The target was a bacterial HicB family antitoxin from a type II toxin-antitoxin system.

Target sequence: MLGYKGYIARVEYDDSVGLLHASVVNSGPYPIANCEAEDVHTLREEFRISIDDYLASCAEDGVEPQKPFSGDLNVHIGPELHHRITVSAAAEGMSVNSWVARALQNHVG

Starting minibinder sequence: MSLEMVMVLFELPRNYRKQKKKNPKLSKEEAFEEAAKEIREKVKDEEFTRFLKKLGKEVFKKLKNKGASAIARAMNRRIVRLPRKVEEEEAQ

The two are predicted to dock like this:
């Protein structure tokens, strides 16, 4: 995973051409940046450049950039449910956060 | 052009970089045509094909002496604005 200015990219290696590919995974319904390089150092530089170019082009065009999703979520579930999930997580040896993240992942696929 | 077609366009900069790496003797314009061919045949739409031709002319008019990464970024700058434009046109 690469990170820059709150944006996170998943890195894949394409063995057919010997290129690393980074694609942003935490912003909006469509990618804001993709970049490729032959090594990790260059890929990190290309990623920073691509994010800065995206942000600069948004400012130039007067468009609000897609903001990165932090993964932090604040929900109010009430005391009874909070207790029940705490017990369920403990029964499985998990933190409440991990238990909830798994449950959400299972629901959305 | 539909949002589904626009989502296919996001493959273009990556395909271009792959073509330049795979076939380094191709000119930048030839590498673009090879990258565009793959998605043009996938979508098979006249408006999509016209957009790809226009995109190529615009990118290479301004950036023909730039490296492959700069050219791919220039494609992405244009493509990333399309979802908003398509949504505005559909709202009419």
């Amino acid at each position: 995973m690469l990170g820059y200015k709150g944006y996170i990219a998943r890195v894949e290696y394409d063995d057919s051409v010997g290129l690393l590919h980074a694609s942003v995974v935490n912003s909006g319904p469509y990618p804001i940046a993709n970049c490729e390089a032959e090594d990790v150092h260059t890929l990190r530089e290309e990623f920073r450049i691509s994010i800065d170019d995206y942000l600069a082009s948004c400012a130039e065009d007067g468009v609000e950039p897609q903001k990165p999703f932090s993964g932090d979520l604040n929900v109010h579930i009430g005391p009874e449910l909070h207790h029940r999930i705490t017990v369920s997580a403990a029964a499985e040896g998990m933190s409440v956060n991990s238990w909830v993240a798994r449950a959400l992942q299972n629901h959305v696929g | 052009m539909s949002l589904e077609m626009v989502m296919v366009l996001f493959e273009l900069p990556r395909n271009y970089r792959k073509q330049k790496k795979k076939n380094p003797k191709l000119s930048k314009e030839e590498a673009f045509e090879e990258a565009a061919k793959e998605i043009r045949e996938k979508v098979k739409d006249e408006e999509f094909t016209r957009f790809l031709k226009k995109l190529g002319k615009e990118v290479f008019k301004k950036l023909k002496n730039k490296g492959a990464s700069a050219i791919a970024r220039a494609m992405n700058r244009r493509i990333v604005r399309l979802p908003r434009k398509v949504e505005e046109e559909e709202a009419q």

All structures here were modeled, and every effect on binding is a prediction, not a measurement.

When it came to R14W and L63H, predicted binding improved over the starting design. In binder helix 1, Arg14 had formed a salt bridge with target Glu12. Trp14 gave that up, kept the packing against target His21 and Glu36, and added Asp14, Leu19 and Leu20. Its broad ring probably suited this strand surface, since binder position 63, in helix 3, made no lasting contact, but neither substitution was tested alone. Both were carried into the template, the best design so far and the basis for further changes.

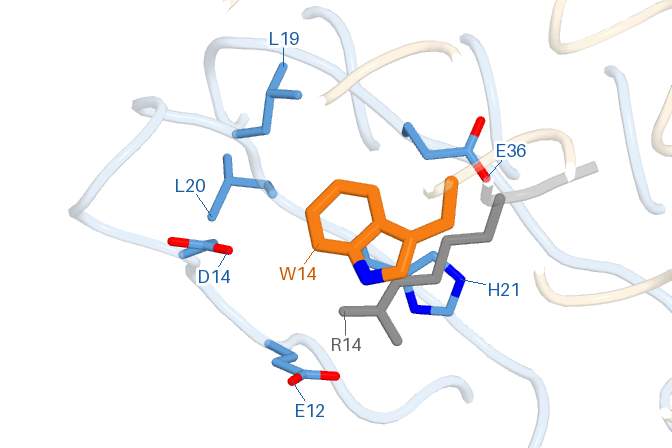
R14W, with the old side chain gray, the new one orange, and target Glu12, Asp14, Leu19, Leu20, His21 and Glu36 blue. Only one of the repeated predictions is pictured each time, with dashes for its possible hydrogen bonds; some don't hold up in repeat predictions, and the text doesn't count them.

After K21E and N76H, the binder was predicted to hold on far more loosely than the template. In helix 1, Glu21 replaced a salt bridge to target Glu38 with a probably repulsive pairing of like charges. In helix 4, His76 traded hydrogen bonds with target Asn34 and Glu36 for one to the Pro31 backbone.

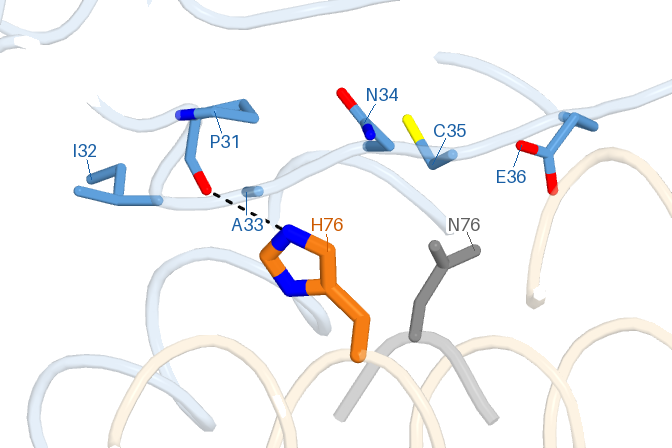
N76H beside target Pro31 through Glu36.

Modeled together, K22R and P83D appeared to impair binding. Arg22, in helix 1, lay against target Val17 as lysine had. Asp83, in helix 4, still met target Tyr30, but a carboxylate was plausibly a poorer partner for that aromatic ring than nonpolar proline.

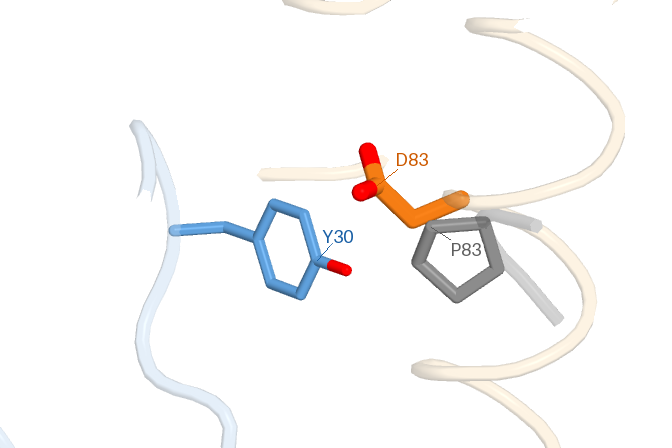
P83D beside target Tyr30.

L3M with E87L amounted to a neutral change in predicted binding. Position 3, in helix 1, had no stable contact before or after. In helix 4, Glu87 had only grazed target Tyr30, and Leu87 found no steady partner in this design.

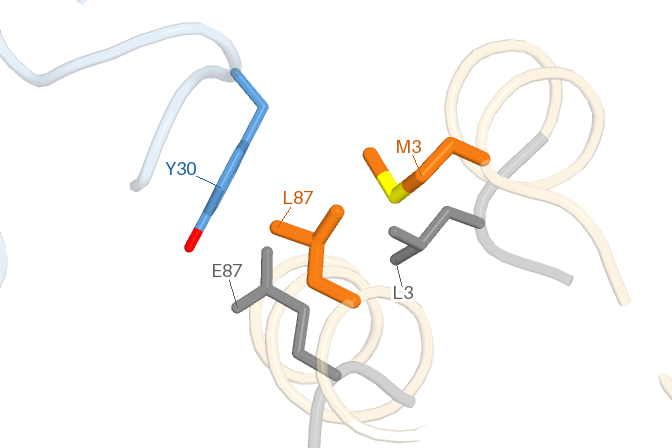
E87L and L3M, with target Tyr30.

As for F10Q and E87V, predicted binding stayed about where it was. In helix 1, Gln10 exchanged the phenyl ring's packing against target Pro31 for a hydrogen bond to Asn34, perhaps an even trade. Binder Val87 made no lasting contact, and the template stood.

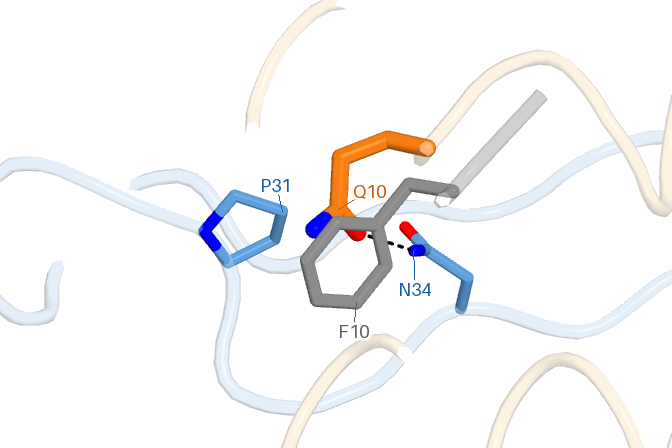
F10Q beside target Pro31 and Asn34.

After K21L and R73E, the modeled hold was looser than the template's. Binder Lys21 had paired with target Glu38, and Arg73, in helix 4, with target Glu46. Neither replacement kept a steady contact and the binder docked differently, suggesting that these salt bridges helped orient it.

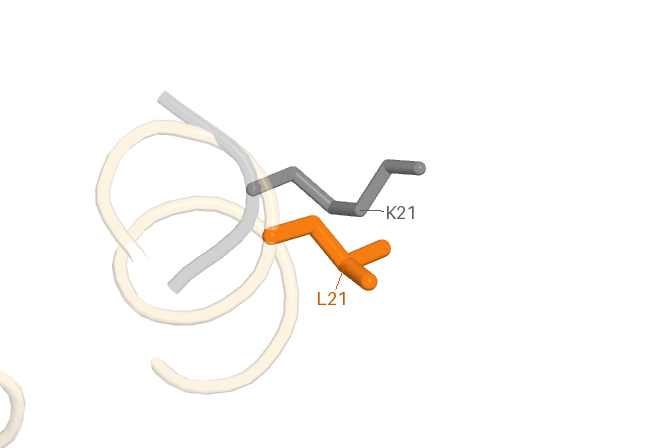
K21L, with the old binder laid onto the new pose and no target residue near enough to draw.

The next design carried R17F and R84L, which appeared to weaken modeled binding. In helix 1, Phe17 kept contact with target Glu36 but lost Leu19. In helix 4, Leu84 gave up a salt bridge to target Asp61 and packing against Val63, meeting Pro29 instead. Hydrophobic groups seemed poor replacements for arginines beside acidic residues.

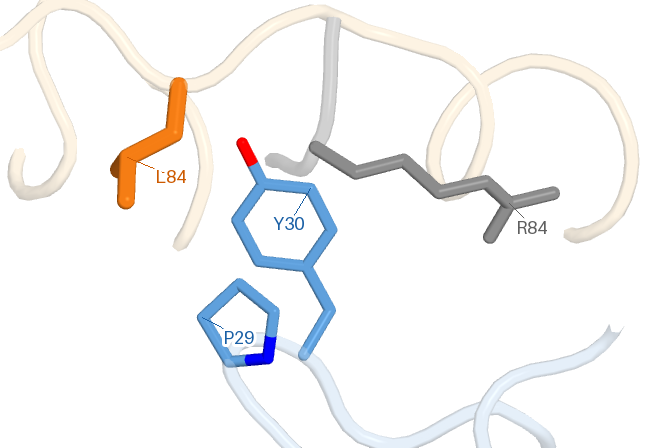
R84L beside target Pro29 and Tyr30, with the old binder laid onto the new pose.

V80I with R84H counted as a predicted downgrade. Ile80, in helix 4, rested against target Ile32 and Tyr54 just as valine had, whereas His84 lost touch with the target. The missing bridge to target Asp61 was again a likely cost.

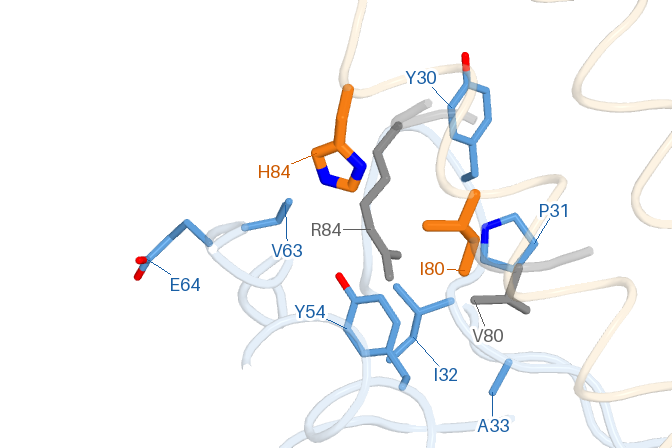
V80I and R84H, with target residues including Ile32, Tyr54 and Val63.

When it came to P83I and E87K, computed binding hardly moved. Binder Ile83 and Lys87 both leaned on target Tyr30, but this added packing, accompanied by gains and losses elsewhere, brought no net benefit. Neither substitution was kept.

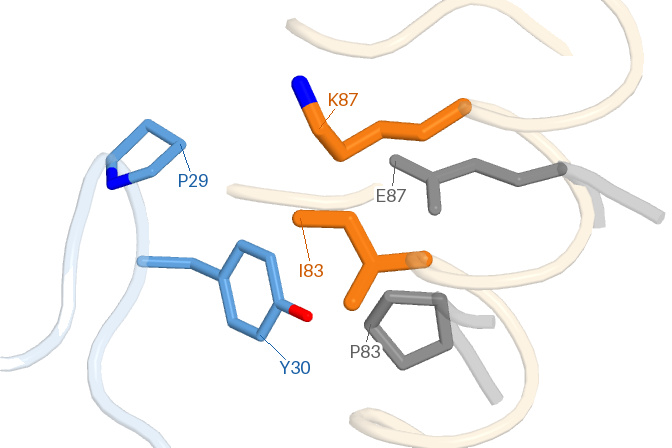
E87K and P83I beside target Pro29 and Tyr30.

After F10Y and K21L, the binder was expected to hold on far more loosely than the template. Leu21 could not reproduce lysine's salt bridge to target Glu38, and Tyr10 added a hydroxyl to the ring that had met target Pro31. The binder could not be placed reliably, so no new contacts were available to explain the result.

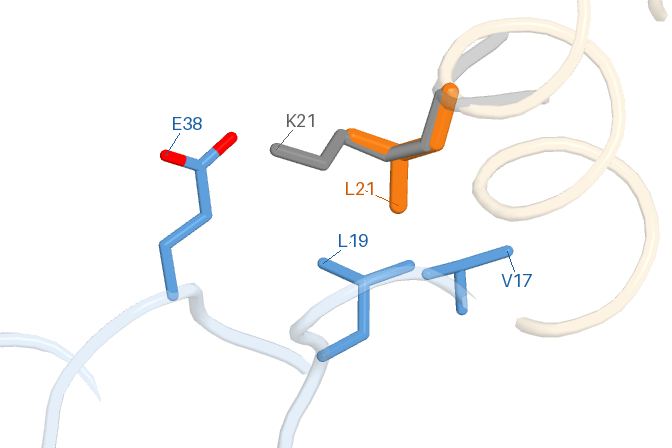
K21L, laid onto the earlier design's pose, with target Val17, Leu19 and Glu38.

Modeled as a pair, F10L and P83V appeared to leave binding about the same, and the template was retained. Binder Leu10 still met target Pro31, and binder Val83 still met target Tyr30, suggesting that this loop accepted several nonpolar shapes.

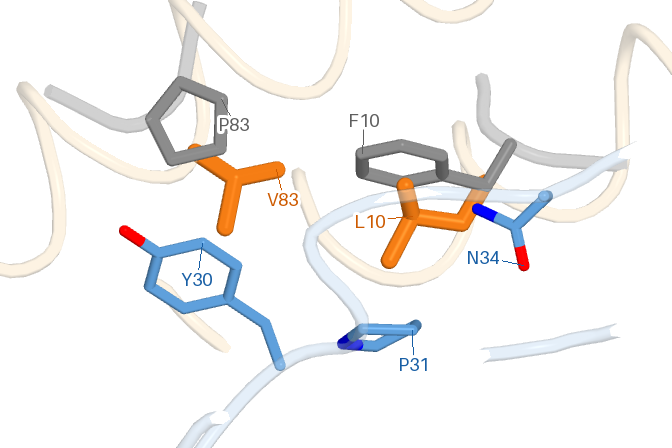
F10L and P83V beside target Tyr30, Pro31 and Asn34.

R73F with R81L represented a downgrade in predicted binding. Along helix 4, Phe73 lay against target Ile49 and Ser50, and Leu81 against target Ser57. However, the salt bridges from Arg73 to target Glu46 and from Arg81 to target Glu60 and Asp61 were gone. On this acidic helical face, packing apparently could not replace charge pairing.

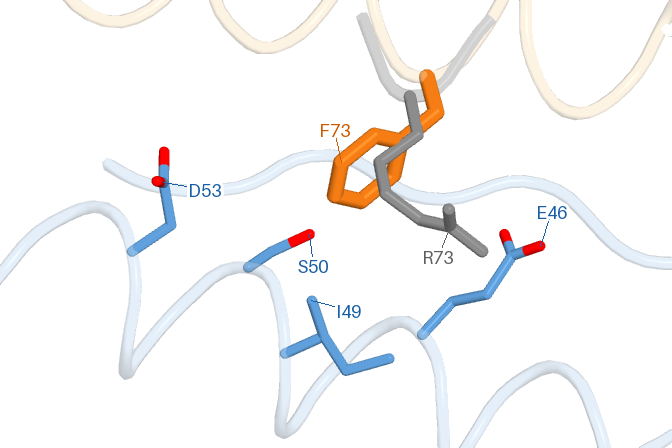
R73F beside target Glu46, Ile49, Ser50 and Asp53.

As for P83A and E87L, predicted binding became far better. Binder Ala83 kept the contact with target Tyr30, while Leu87 settled against both Pro29 and Tyr30 of that loop, which glutamate had only brushed. Binder Trp14 also gained a hydrogen bond to target Glu12, and Arg17 a salt bridge to target Glu36. Since Leu87 had found no partner while Pro83 was present, the small, helix-favoring alanine may have let helix 4 bring it into reach, although P83A was never tested alone. This design became the template.

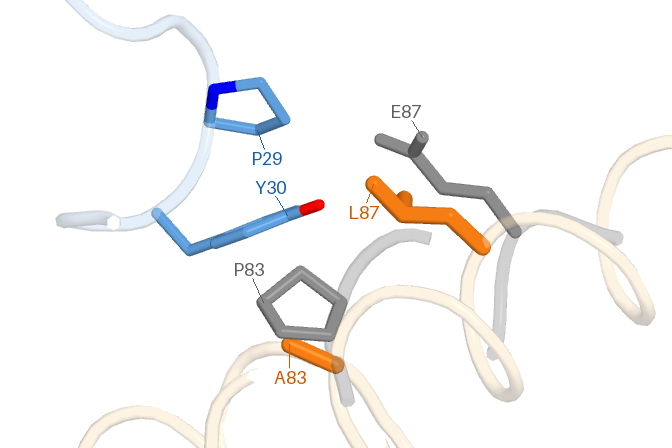
E87L and P83A beside target Pro29 and Tyr30, with the old binder laid onto the new pose.

After A83L and R84Q, the predicted hold was far looser than the new template's. Binder Leu83 still touched target Tyr30, but Gln84 lost the bridge to target Asp61 and only skimmed the surface nearby. Both the lost charge and the added bulk at position 83 could have contributed.

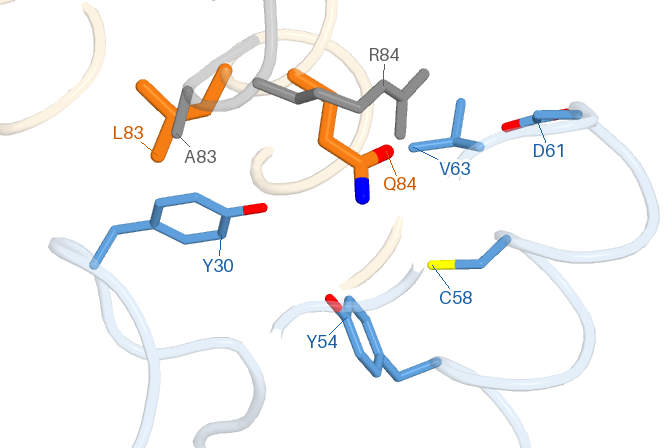
R84Q and A83L, with target Tyr30, Tyr54, Cys58, Asp61 and Val63.

Another design combined K21G and V80S, which appeared to impair modeled binding severely. Binder Gly21 lost lysine's hydrogen bond to the target Val17 backbone and its contact with Glu38. Small, polar Ser80 scarcely reached the target, probably leaving bare the hydrophobic patch at target Ile32 and Tyr54 that valine had covered.

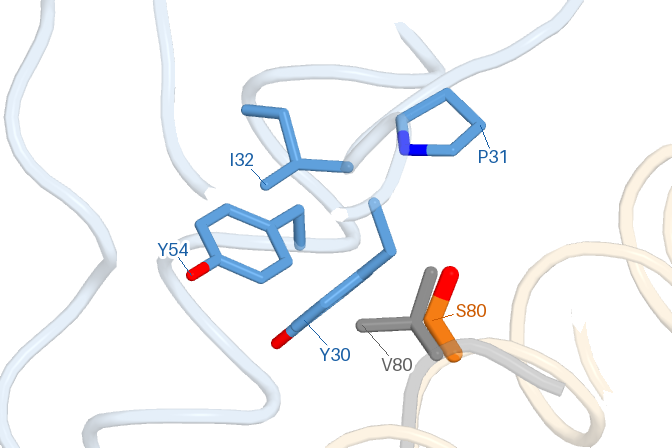
V80S beside target Tyr30, Pro31, Ile32 and Tyr54.

F10D with R73M amounted to a large predicted downgrade. Binder Asp10 kept target Pro31 and hydrogen-bonded to Asn34, but lost Tyr30. Binder Met73 preserved the packing against target Ile49, Ser50 and Asp53 without the bridge to Glu46. Both substitutions made the binder less positive, which probably suited this acidic site poorly.

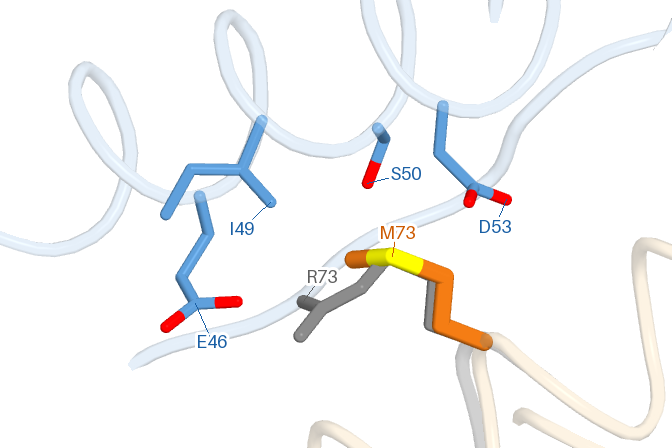
R73M beside target Glu46, Ile49, Ser50 and Asp53.

When it came to R73S and A83Q, predicted binding became far worse. The binder shifted, with Ser73 leaving the target's Glu46 region for Cys35 and the Glu36 backbone, and Gln83 meeting target Pro31 instead of Tyr30. Binder Met7 and Phe10 also lost target Tyr30, and the new contacts apparently did not compensate.

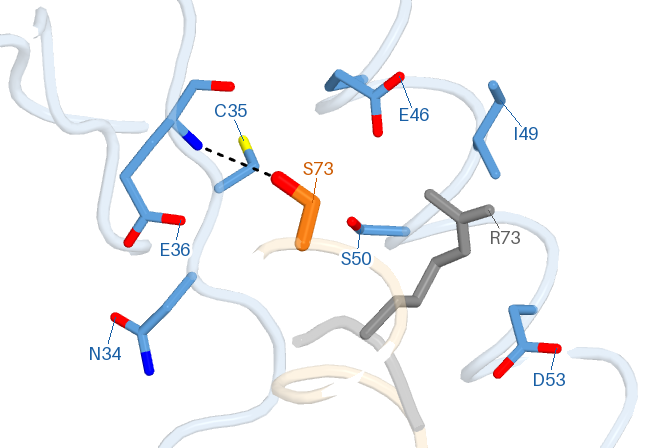
R73S, with target Asn34 through Glu36, Glu46, Ile49, Ser50 and Asp53.

After R73N and A83F, the binder was predicted to hold on far more loosely than the template. Short, neutral Asn73 could not form a salt bridge with target Glu46, and Phe83 may have crowded target Tyr30. Without a dependable model of the complex, these explanations remained conjecture.

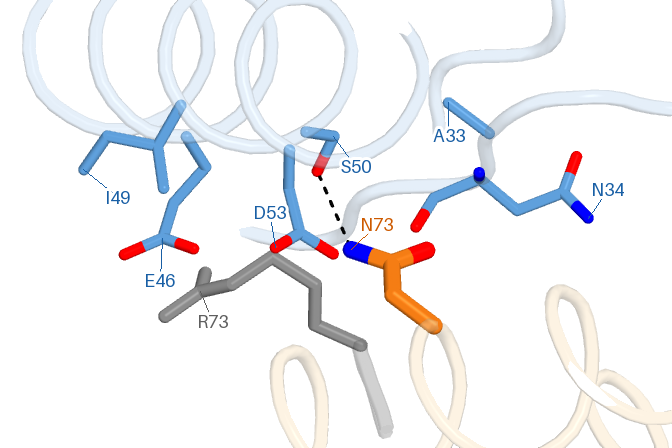
R73N, with target Ala33, Asn34, Glu46, Ile49, Ser50 and Asp53.

The best design overall carried R14W, L63H, P83A and E87L. Its interface was modeled with confidence, and it was predicted to bind far better than the starting design.

Final sequence: MSLEMVMVLFELPWNYRKQKKKNPKLSKEEAFEEAAKEIREKVKDEEFTRFLKKLGKEVFKKHKNKGASAIARAMNRRIVRLARKVLEEEAQ

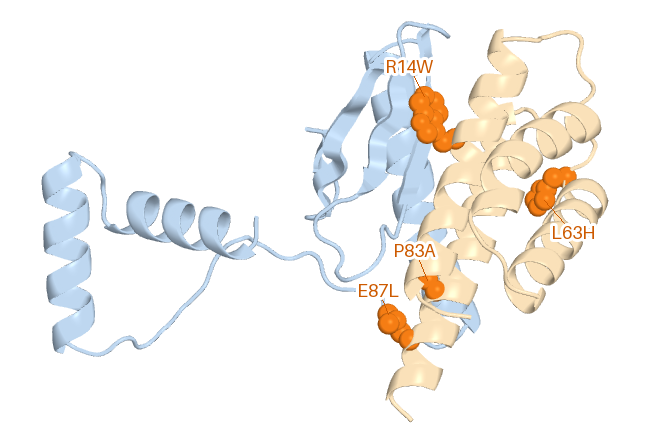
The final complex, with the target pale blue, the binder pale orange, and the side chains from R14W, L63H, P83A and E87L as orange spheres.

The predictions favored a binder that met the target's acidic residues with positive charge and its Pro29 to Ile32 loop with nonpolar side chains. On binder helix 4, that meant arginines at 73, 77, 81 and 84, facing target Glu46, Asp53, Glu60 and Asp61. The same helix placed Val80 against target Ile32 and Tyr54, and a small Ala83 together with Leu87 around target Tyr30. On helix 1, the favored arrangement laid Trp14 across the target's strands, with Arg17, Lys18 and Lys21 near target Glu36, Asp14 and Glu38. Binder Met7 and Phe10 covered target Tyr30 and Pro31, although position 10 tolerated leucine or glutamine in an earlier template.

Because substitutions came in pairs, the preferences of single positions remained inferences. The predictions argued most consistently against removing the positive charge at binder position 21, 73 or 84. They also disfavored designs with aspartate at 10 or 83, histidine at 76, serine at 80, or a large residue at 83 once Leu87 was in place.